Building a minibinder against a Bacillota nucleotidyltransferase domain

A phenylalanine sits on a helix of this target, a polymerase beta nucleotidyltransferase domain-containing protein from Bacillota. Beside it are a tyrosine and a methionine, and nearby lie a cluster of acidic residues and a second phenylalanine. Our binder is a 65-residue, two-helix design. Every structure and change in binding here is computed, with nothing measured in a lab.

Target sequence: MNVNMEKTIVSFLKEKLSSSLIYLFGSTVKGTVHNGSDIDIAFLSEKKLDTYDLFMMAQELAEKLEREVDLIDLSQASTVFQAQIIQTGKVIYCNNETEKAQFEMKTLKMYAKLNEDRSEILLNIEGSGSIYEK

Starting binder: MSREELREEYEELKENLKGAIKGRDRYLKKAAKDPEVYGYPANFYIELAEEMSKKLKELEEKLNQ

In silico complex, binder last:
């Protein structure tokens, strides 16, 4: 991912969505990008878009970048997917560091709570011996 | 809307549906290995493709009138 592509992404999302926080994630960040590889983008915005409008914006951006683009609205993504993006993504734009910190902290706390609840359920299943009762 | 404009909308949506299906298939492949992480984006594209398919059928019906 070159600096000019990042600038194009940031300008587009600021203009169209007034985005306050933008991550790159997926293969783009892992350094496995090849010619024609997808560009995976996640953003935070107060504007609420339906699924089709978001897809159409991704297609418009893809045309400008001459790459396939996946555009994820973090406010609508699952906690698990948000956590994956926060932990493995690269921030390319942030206009409010306090808001970012609050978003990331909230997401990771919810993720930790989700894992705690799953561990309790799994321990209850094992304690019942359901898998090993033959 | 003229019949020509309706035909253009139909063809554009048909191409966009291919893109949505591509996104669906990409995330279904990932979700097969890690459904907890990739279930959300897989479902996003599944529902998108279903809505596009429904609208495409509606446009086809109008074109046949």
């Amino acid at each position: 991912m070159n600096v000019n592509m990042e600038k194009t992404i940031v300008s587009f999302l600021k203009e169209k969505l007034s985005s306050s926080l933008i991550y790159l994630f997926g293969s783009t960040v892992k350094g496995t990008v090849h010619n024609g590889s997808d560009i995976d983008i996640a953003f935070l915005s107060e504007k609420k878009l339906d699924t089709y409008d978001l897809f159409m914006m991704a297609q418009e951006l893809a045309e400008k970048l001459e790459r396939e683009v996946d555009l994820i609205d973090l406010s609508q993504a699952s906690t698990v997917f948000q956590a994956q993006i926060i932990q493995t993504g690269k921030v390319i734009y942030c206009n409010n560091e306090t808001e970012k910190a609050q978003f990331e902290m909230k997401t990771l706390k919810m993720y930790a709570k989700l894992n705690e609840d799953r561990s309790e359920i799994l321990l209850n299943i094992e304690g019942s011996g359901s898998i090993y009762e033959k | 809307m003229s019949r020509e404009e309706l035909r253009e909308e139909y063809e554009e949506l048909k191409e966009n549906l291919k893109g949505a299906i591509k996104g669906r298939d990409r995330y279904l492949k990932k979700a097969a290995k890690d459904p907890e992480v990739y279930g959300y984006p897989a479902n996003f594209y599944i529902e998108l493709a279903e809505e596009m398919s429904k609208k495409l059928k509606e446009l086809e019906e109008k074109l046949n009138q």

Each candidate edits the binder and is compared with the parent sequence, the best design up to that point. Only an improvement replaces the parent.

Q: What do valine in place of Ala20, isoleucine in place of Asp25, arginine in place of Tyr27 and leucine in place of Pro41 do to the complex? Ala20 touches target Phe55, Asp25 has no lasting contact, Tyr27 hydrogen-bonds to target Asp70, and Pro41 meets target Phe81.

A: Nothing notable is predicted. The binder shifts, with Val20 still on Phe55, Arg27 pairing with target Asp38, Asp40 and Asp70, and Leu41 reaching target Phe25, Asp70 and Ile72. Other salt bridges break, so gains and losses may cancel.

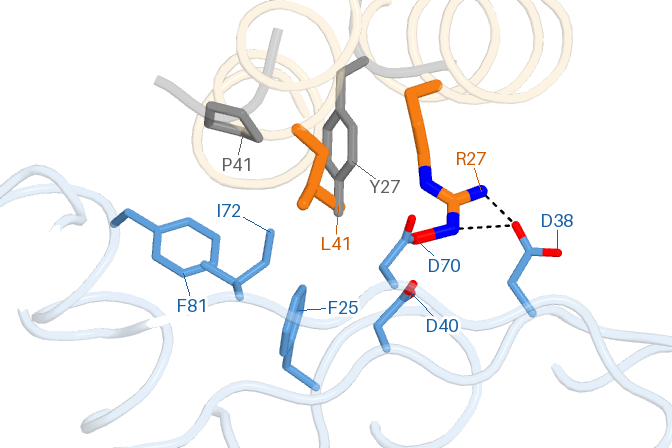
Arg27 and Leu41 near target Asp38, Asp40, Asp70 and Ile72, with old side chains gray, new ones orange and target residues blue. In every panel, a dashed line is a polar contact in that particular model; the description keeps to bonds found in a majority of the models.

Q: How do lysine in place of Tyr45 and tryptophan in place of Met52 alter the interaction? On the target, Tyr45 touches Phe55 and hydrogen-bonds to Asp70, while Met52 rests against Tyr52 and Phe55.

A: It is greatly diminished in the prediction, and no reliable arrangement emerges. Lysine gives up a ring linking the greasy and acidic patches, and tryptophan may crowd its neighbors.

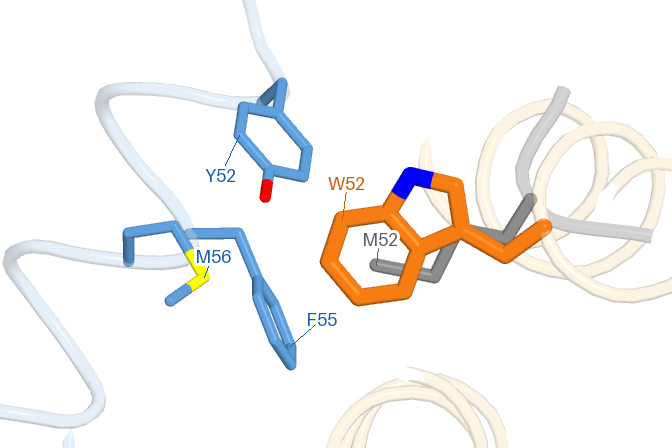
Tryptophan in place of Met52, beside target Tyr52, Phe55 and Met56.

Q: Is affinity likely to rise or fall with glutamine in place of Asn16 and tyrosine in place of Arg26? Asn16 touches target Phe55 and Met56, and Arg26 forms salt bridges with target Asp38, Asp40 and Asp70.

A: A steep fall is predicted, with the binder's placement uncertain. Removing a positive charge from that acidic patch is a plausible cause.

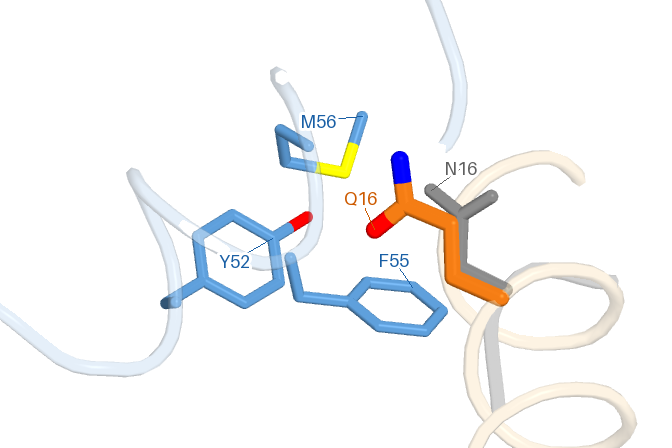
Glutamine in place of Asn16, overlaid on the parent's pose near target Phe55 and Met56.

Q: Where do arginine in place of Lys22 and tryptophan in place of Tyr27 land relative to the parent sequence? Lys22 pairs with target Glu68, and Tyr27 bonds to target Asp70.

A: Far above it in predicted binding, so both carry forward. Arg22 keeps the salt bridge. Trp27 keeps the hydrogen bond and also reaches target Asp40 and Phe81, suggesting that its broader ring fills more of the site.

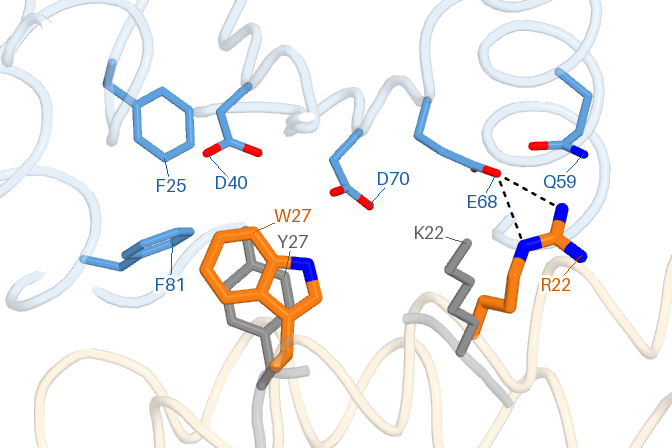
Trp27 and Arg22 with target Asp40, Glu68, Asp70 and Phe81.

Q: What happens to the complex with tyrosine in place of both Glu36 and Val37, and isoleucine in place of Leu48? On the target, Glu36 touches Val80 and pairs with Arg118, Val37 touches Val80 and Gln84, and Leu48 meets Thr51, Tyr52 and Phe55.

A: It is predicted to weaken. Ile48 keeps the same neighbors, and the tyrosines hydrogen-bond to target Asn115 and Tyr111, perhaps poor compensation for the lost Arg118 salt bridge.

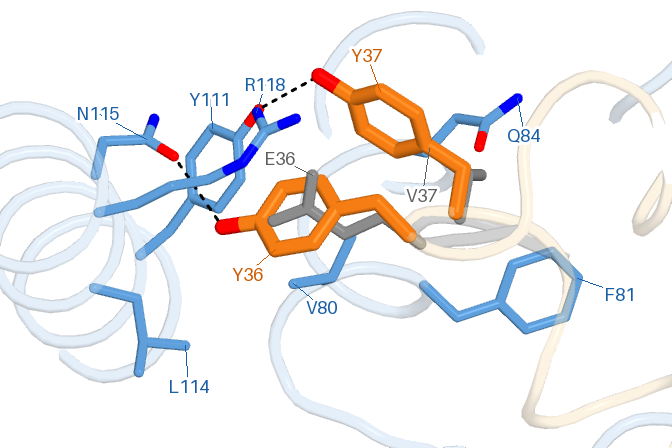
Tyr36 and Tyr37 near target Val80, Tyr111, Asn115 and Arg118.

Q: How does the interaction respond to proline in place of Arg22 and glutamate in place of Phe44? Arg22 pairs with target Glu68, and Phe44 lies against target Thr51 and Leu54.

A: It is essentially unaltered in the model. Pro22 loses touch with the target, but binder Arg26 takes over Glu68, and Glu44 hydrogen-bonds to Thr51. These replacements may offset the losses.

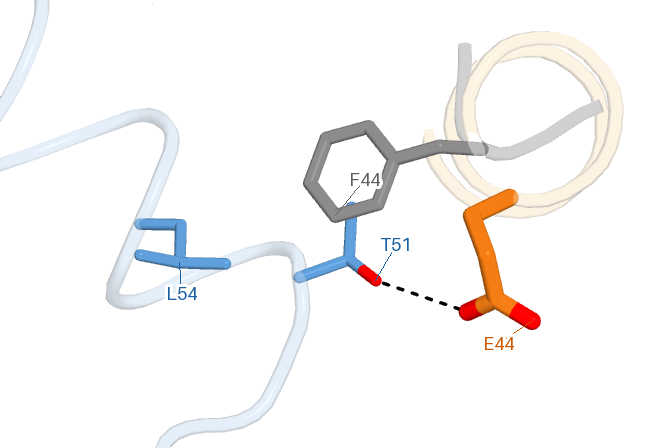
Glutamate in place of Phe44, by target Thr51 and Leu54.

Q: Is affinity gained or lost with proline in place of Asn16 and alanine in place of Gly19? Asn16 now touches target Met56, and Gly19 grazes target Phe55.

A: A gain is predicted, and this becomes the parent. Pro16 stays against Met56, while Ala19 brushes target Phe55 and Gln59. The contacts explain little, though nonpolar side chains may suit this surface.

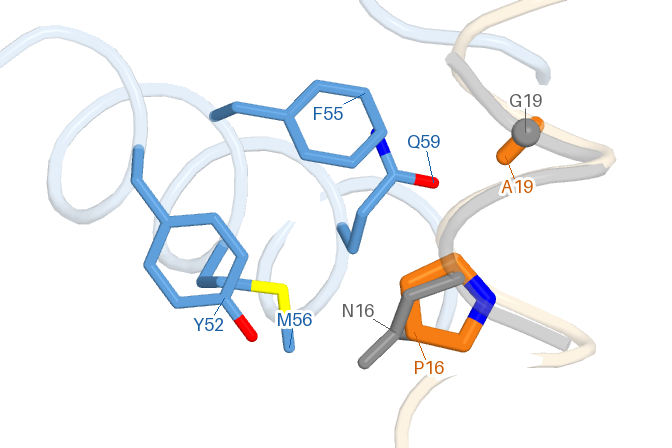
Pro16 and Ala19 facing target Phe55, Met56 and Gln59.

Q: Where does a candidate land with asparagine in place of Lys30, tryptophan in place of Glu36 and glutamate in place of Pro41? On the target, Lys30 pairs with Asp40, Glu36 meets Val80 and Arg118, and Pro41 touches Phe81.

A: Far below the parent, by prediction. Asn30 disengages, Trp36 leans on Val80 and Arg118 without a salt bridge, and Glu41 hydrogen-bonds to the backbone of target Ser78. Losing charge pairs while putting an acid against Phe81 is probably costly.

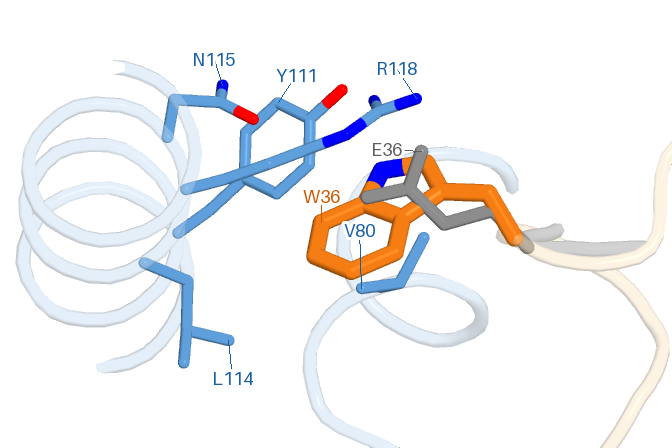
Tryptophan in place of Glu36, near target Val80 and Arg118.

Q: What do leucine in place of Ala20 and tyrosine in place of Trp27 do to the strength of the complex? Ala20 touches target Phe55, while Trp27 spans target Phe25, Asp40, Asp70 and Phe81.

A: They weaken it sharply in the model. Leu20 still meets Phe55, but Tyr27 holds only Asp70. That fits the earlier case for tryptophan, although leucine's bulk may contribute.

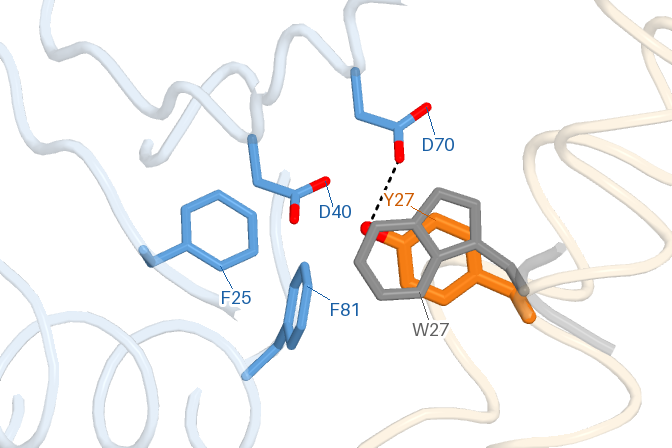
Tyrosine in place of Trp27, among target Phe25, Asp40, Asp70 and Phe81.

Q: How is the interaction altered by proline in place of Ala20, glycine in place of Arg22, isoleucine in place of Leu48 and alanine in place of Met52? Arg22 pairs with target Glu68, and the rest gather around target Phe55 and its neighbors.

A: Predicted binding drops greatly, with no dependable pose. Proline and glycine may unsettle the first helix, while alanine strips away methionine's packing.

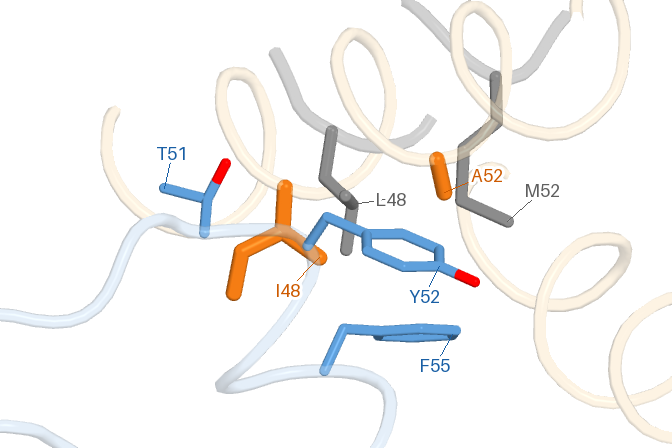
Ile48 and Ala52 beside target Thr51, Tyr52 and Phe55.

Q: Should we expect more or less affinity from aspartate in place of Ala20 and leucine in place of Arg26? Ala20 touches target Phe55, and Arg26 bridges target Asp38, Glu68 and Asp70.

A: Much less is expected, and the model cannot place the binder with confidence. Both edits look mismatched, putting charge against a ring and a greasy chain among acids.

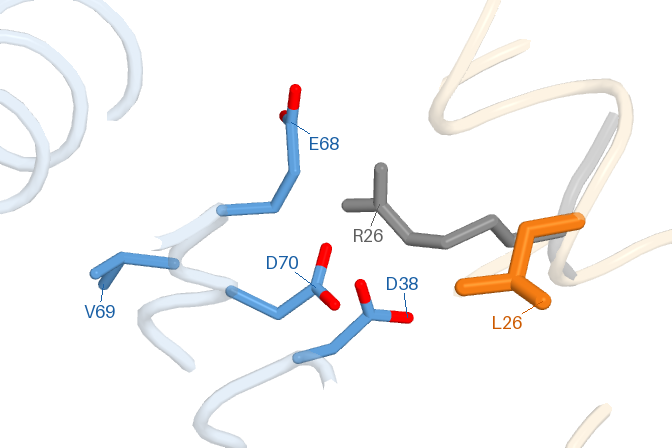
Leucine in place of Arg26, overlaid on the parent's pose near target Asp38, Glu68 and Asp70.

Q: Where do isoleucine in place of Leu13 and glutamate in place of Tyr40 leave the design? Leu13 touches target Tyr52. Tyr40 covers target Gln76, Ala77, Ser78 and Phe81, hydrogen-bonding to the Gln76 backbone.

A: Below the parent in predicted binding. Ile13 only grazes Tyr52, and Glu40 holds just Ser78, bonding to its backbone. Reduced packing is the likely reason.

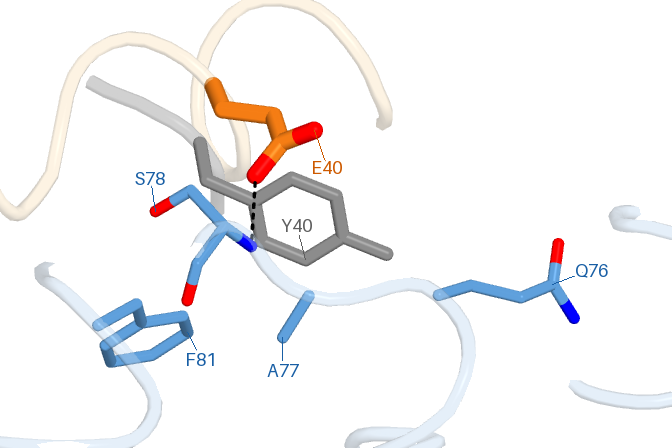
Glutamate in place of Tyr40, near target Gln76, Ala77, Ser78 and Phe81.

Q: What do alanine in place of Glu51, arginine in place of Lys55 and leucine in place of Lys62 do to the complex? None of these second-helix residues has a lasting target contact.

A: They are predicted to strengthen it and are kept. The new residues also stay clear of the target, so contacts offer no explanation. A steadier helix is one possibility.

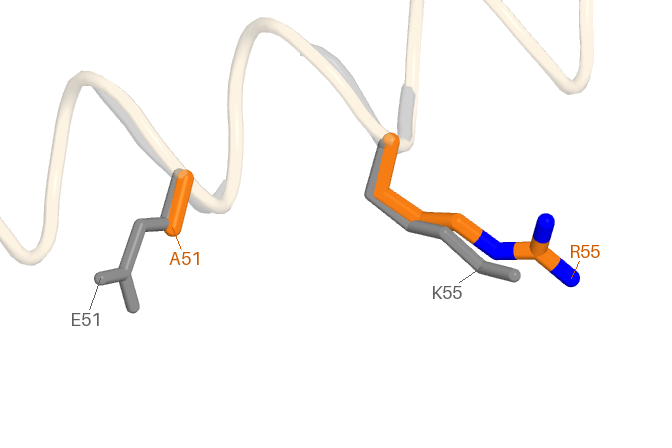
Ala51 and Arg55 on the binder, with no target residue close enough to draw.

Q: How does the interaction change with valine in place of Leu13, glutamine in place of both Ala19 and Glu36, and serine in place of Ala20? On the target, Leu13 touches Tyr52, Ala19 brushes Phe55 and Gln59, Glu36 meets Val80 and Arg118, and Ala20 touches Phe55.

A: The model has it greatly diminished. Val13 hardly reaches Tyr52, Gln19 meets Gln59, and Ser20 sets a hydroxyl by Phe55. Gln36 keeps only a hydrogen bond to Arg118. Poorer packing and the lost charge may both matter.

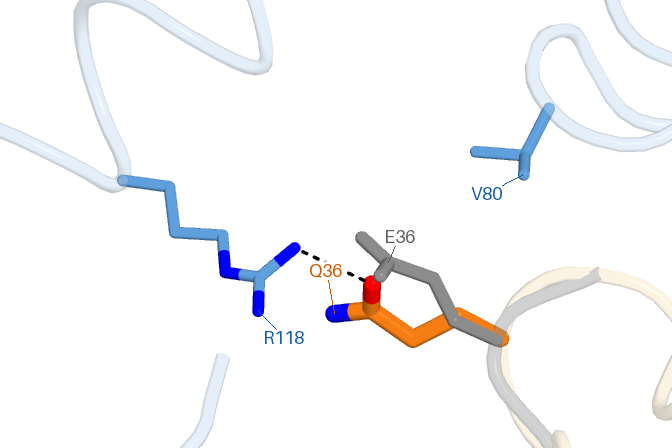
Glutamine in place of Glu36, beside target Val80 and Arg118.

Q: Is affinity likely to be gained or lost with lysine in place of Leu6 and alanine in place of Gly23? Neither first-helix residue keeps contact with the target.

A: Likely neither, as predicted affinity holds. Lys6 stays away and Ala23 just brushes target Asp70, leaving the interface much as it was.

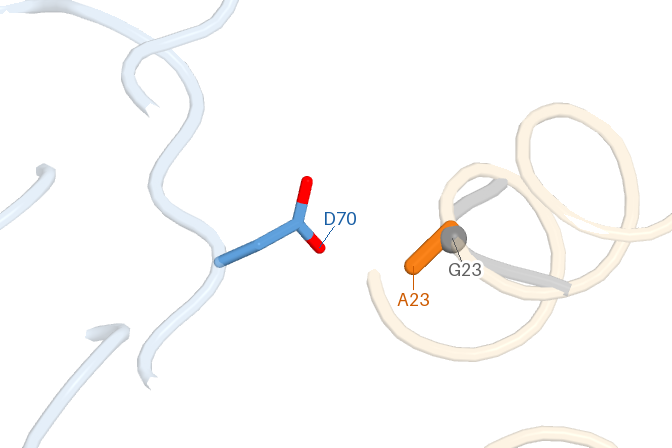
Alanine in place of Gly23, near target Asp70.

Q: Where does a candidate land with threonine in place of both Ser2 and Ser53, and alanine in place of both Gly23 and Leu48? Only Leu48 engages the target, at Thr51, Tyr52 and Phe55.

A: Above the parent in the prediction, so all four carry forward. The threonines make no lasting contact, Ala23 brushes target Asp70, and Ala48 keeps only Phe55. Binder Glu47 now hydrogen-bonds to Thr51, Ala51 meets Tyr52, and Leu13 moves to target Met56. The smaller residue 48 may let the helix settle closer.

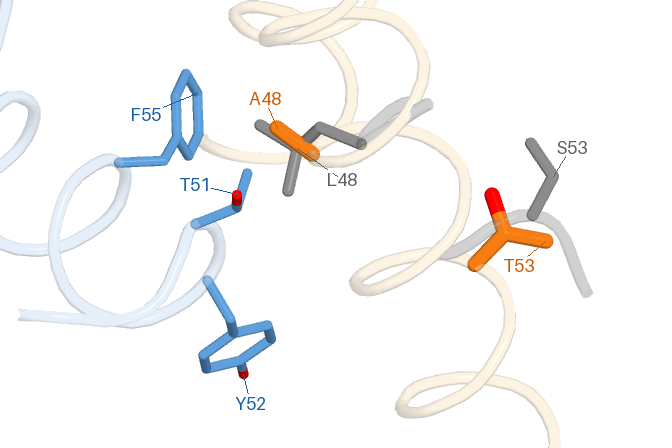
Ala48 and Thr53, with target Thr51, Tyr52 and Phe55.

Q: What do glutamine in place of Leu13 and tyrosine in place of Pro41 do to the complex? Leu13 touches target Met56, and Pro41 touches target Phe81.

A: A large weakening is predicted. Gln13 hydrogen-bonds to target Tyr52, and Tyr41 reaches target Ile72, Asp73, Gln76 and Ala77. But binder Tyr40 loses Gln76 and Ala77, so the new ring may be displacing its neighbor.

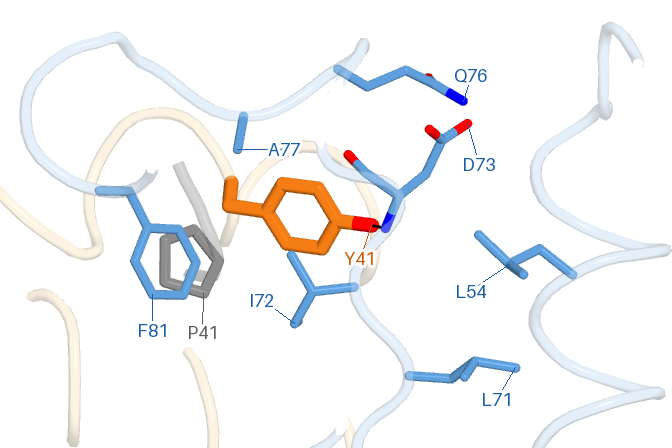
Tyrosine in place of Pro41, among target Ile72, Asp73, Gln76, Ala77 and Phe81.

Q: How is the interaction altered by glutamate in place of Leu13, leucine in place of both Ala20 and Pro41, and tyrosine in place of Phe44? In that order, the old residues touch target Met56, Phe55, Phe81, and Thr51 with Leu54.

A: It is greatly diminished in the model, with no trustworthy pose. Charge near Met56 or the added bulk could be responsible, though leucine at 41 was tolerated earlier.

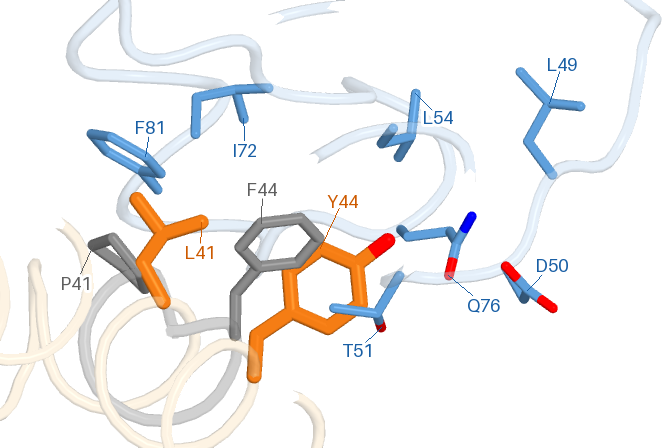
Tyr44 and Leu41 near target Thr51, Leu54, Ile72 and Phe81.

Q: Does affinity stand to gain or lose from tyrosine in place of Leu13, aspartate in place of Ala19 and leucine in place of Glu36? On the target, Leu13 touches Met56, Ala19 brushes Phe55 and Gln59, and Glu36 pairs with Arg118.

A: A large loss is predicted. Tyr13 hydrogen-bonds to target Tyr52, Asp19 to Gln59, and the Leu36 backbone to target Ser78. These apparently cannot make up for the missing salt bridge and binder Tyr40 slipping off target Phe81.

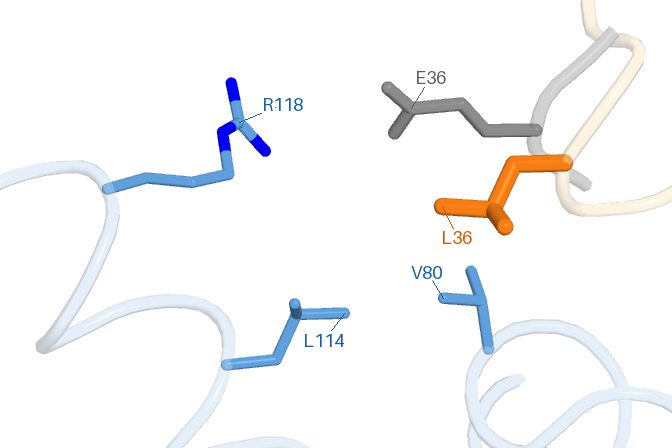
Leucine in place of Glu36, near target Val80 and Arg118.

The best design is the candidate that introduced Ala48. Its modelled interface is confident, and its predicted binding is far better than the starting binder's.

Final binder: MTREELREEYEELKEPLKAAIRARDRWLKKAAKDPEVYGYPANFYIEAAEAMTKRLKELEELLNQ

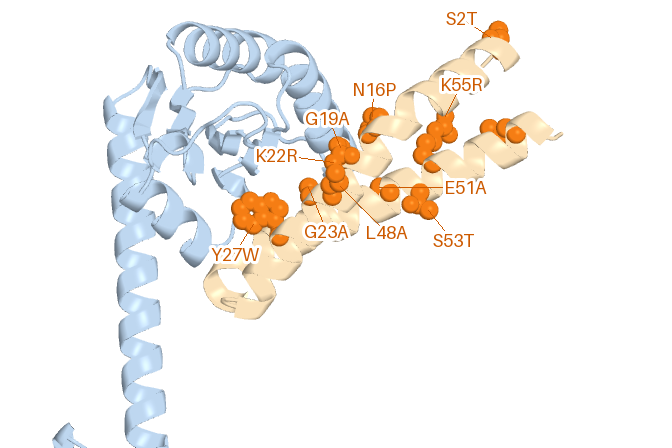
The final complex, with the target pale blue, the binder pale orange and side chains that differ from the start as orange spheres.

So what does this target want? Edits always came in groups, so single-residue credit is an inference. Around target Tyr52, Phe55 and Met56, the predictions favor modest nonpolar side chains: Leu13, Pro16, Met52 and alanines at 19, 20, 48 and 51. At the target's acidic patch they favor Arg26 for charge, with Trp27 and Tyr45 each hydrogen-bonding to Asp70 while reaching a target phenylalanine. Around target Phe81 they favor the rings of Tyr38 and Tyr40 and a compact Pro41, with Val37 on target Val80 and Glu36 paired with target Arg118. Positions 22 and 44 look more forgiving.

The predictions argue against removing the charge at 26 or 36, giving up the rings at 40 or 45, or putting polar residues at 13 or 20. Extra hydrogen bonds seldom seem to repay lost packing or a broken salt bridge.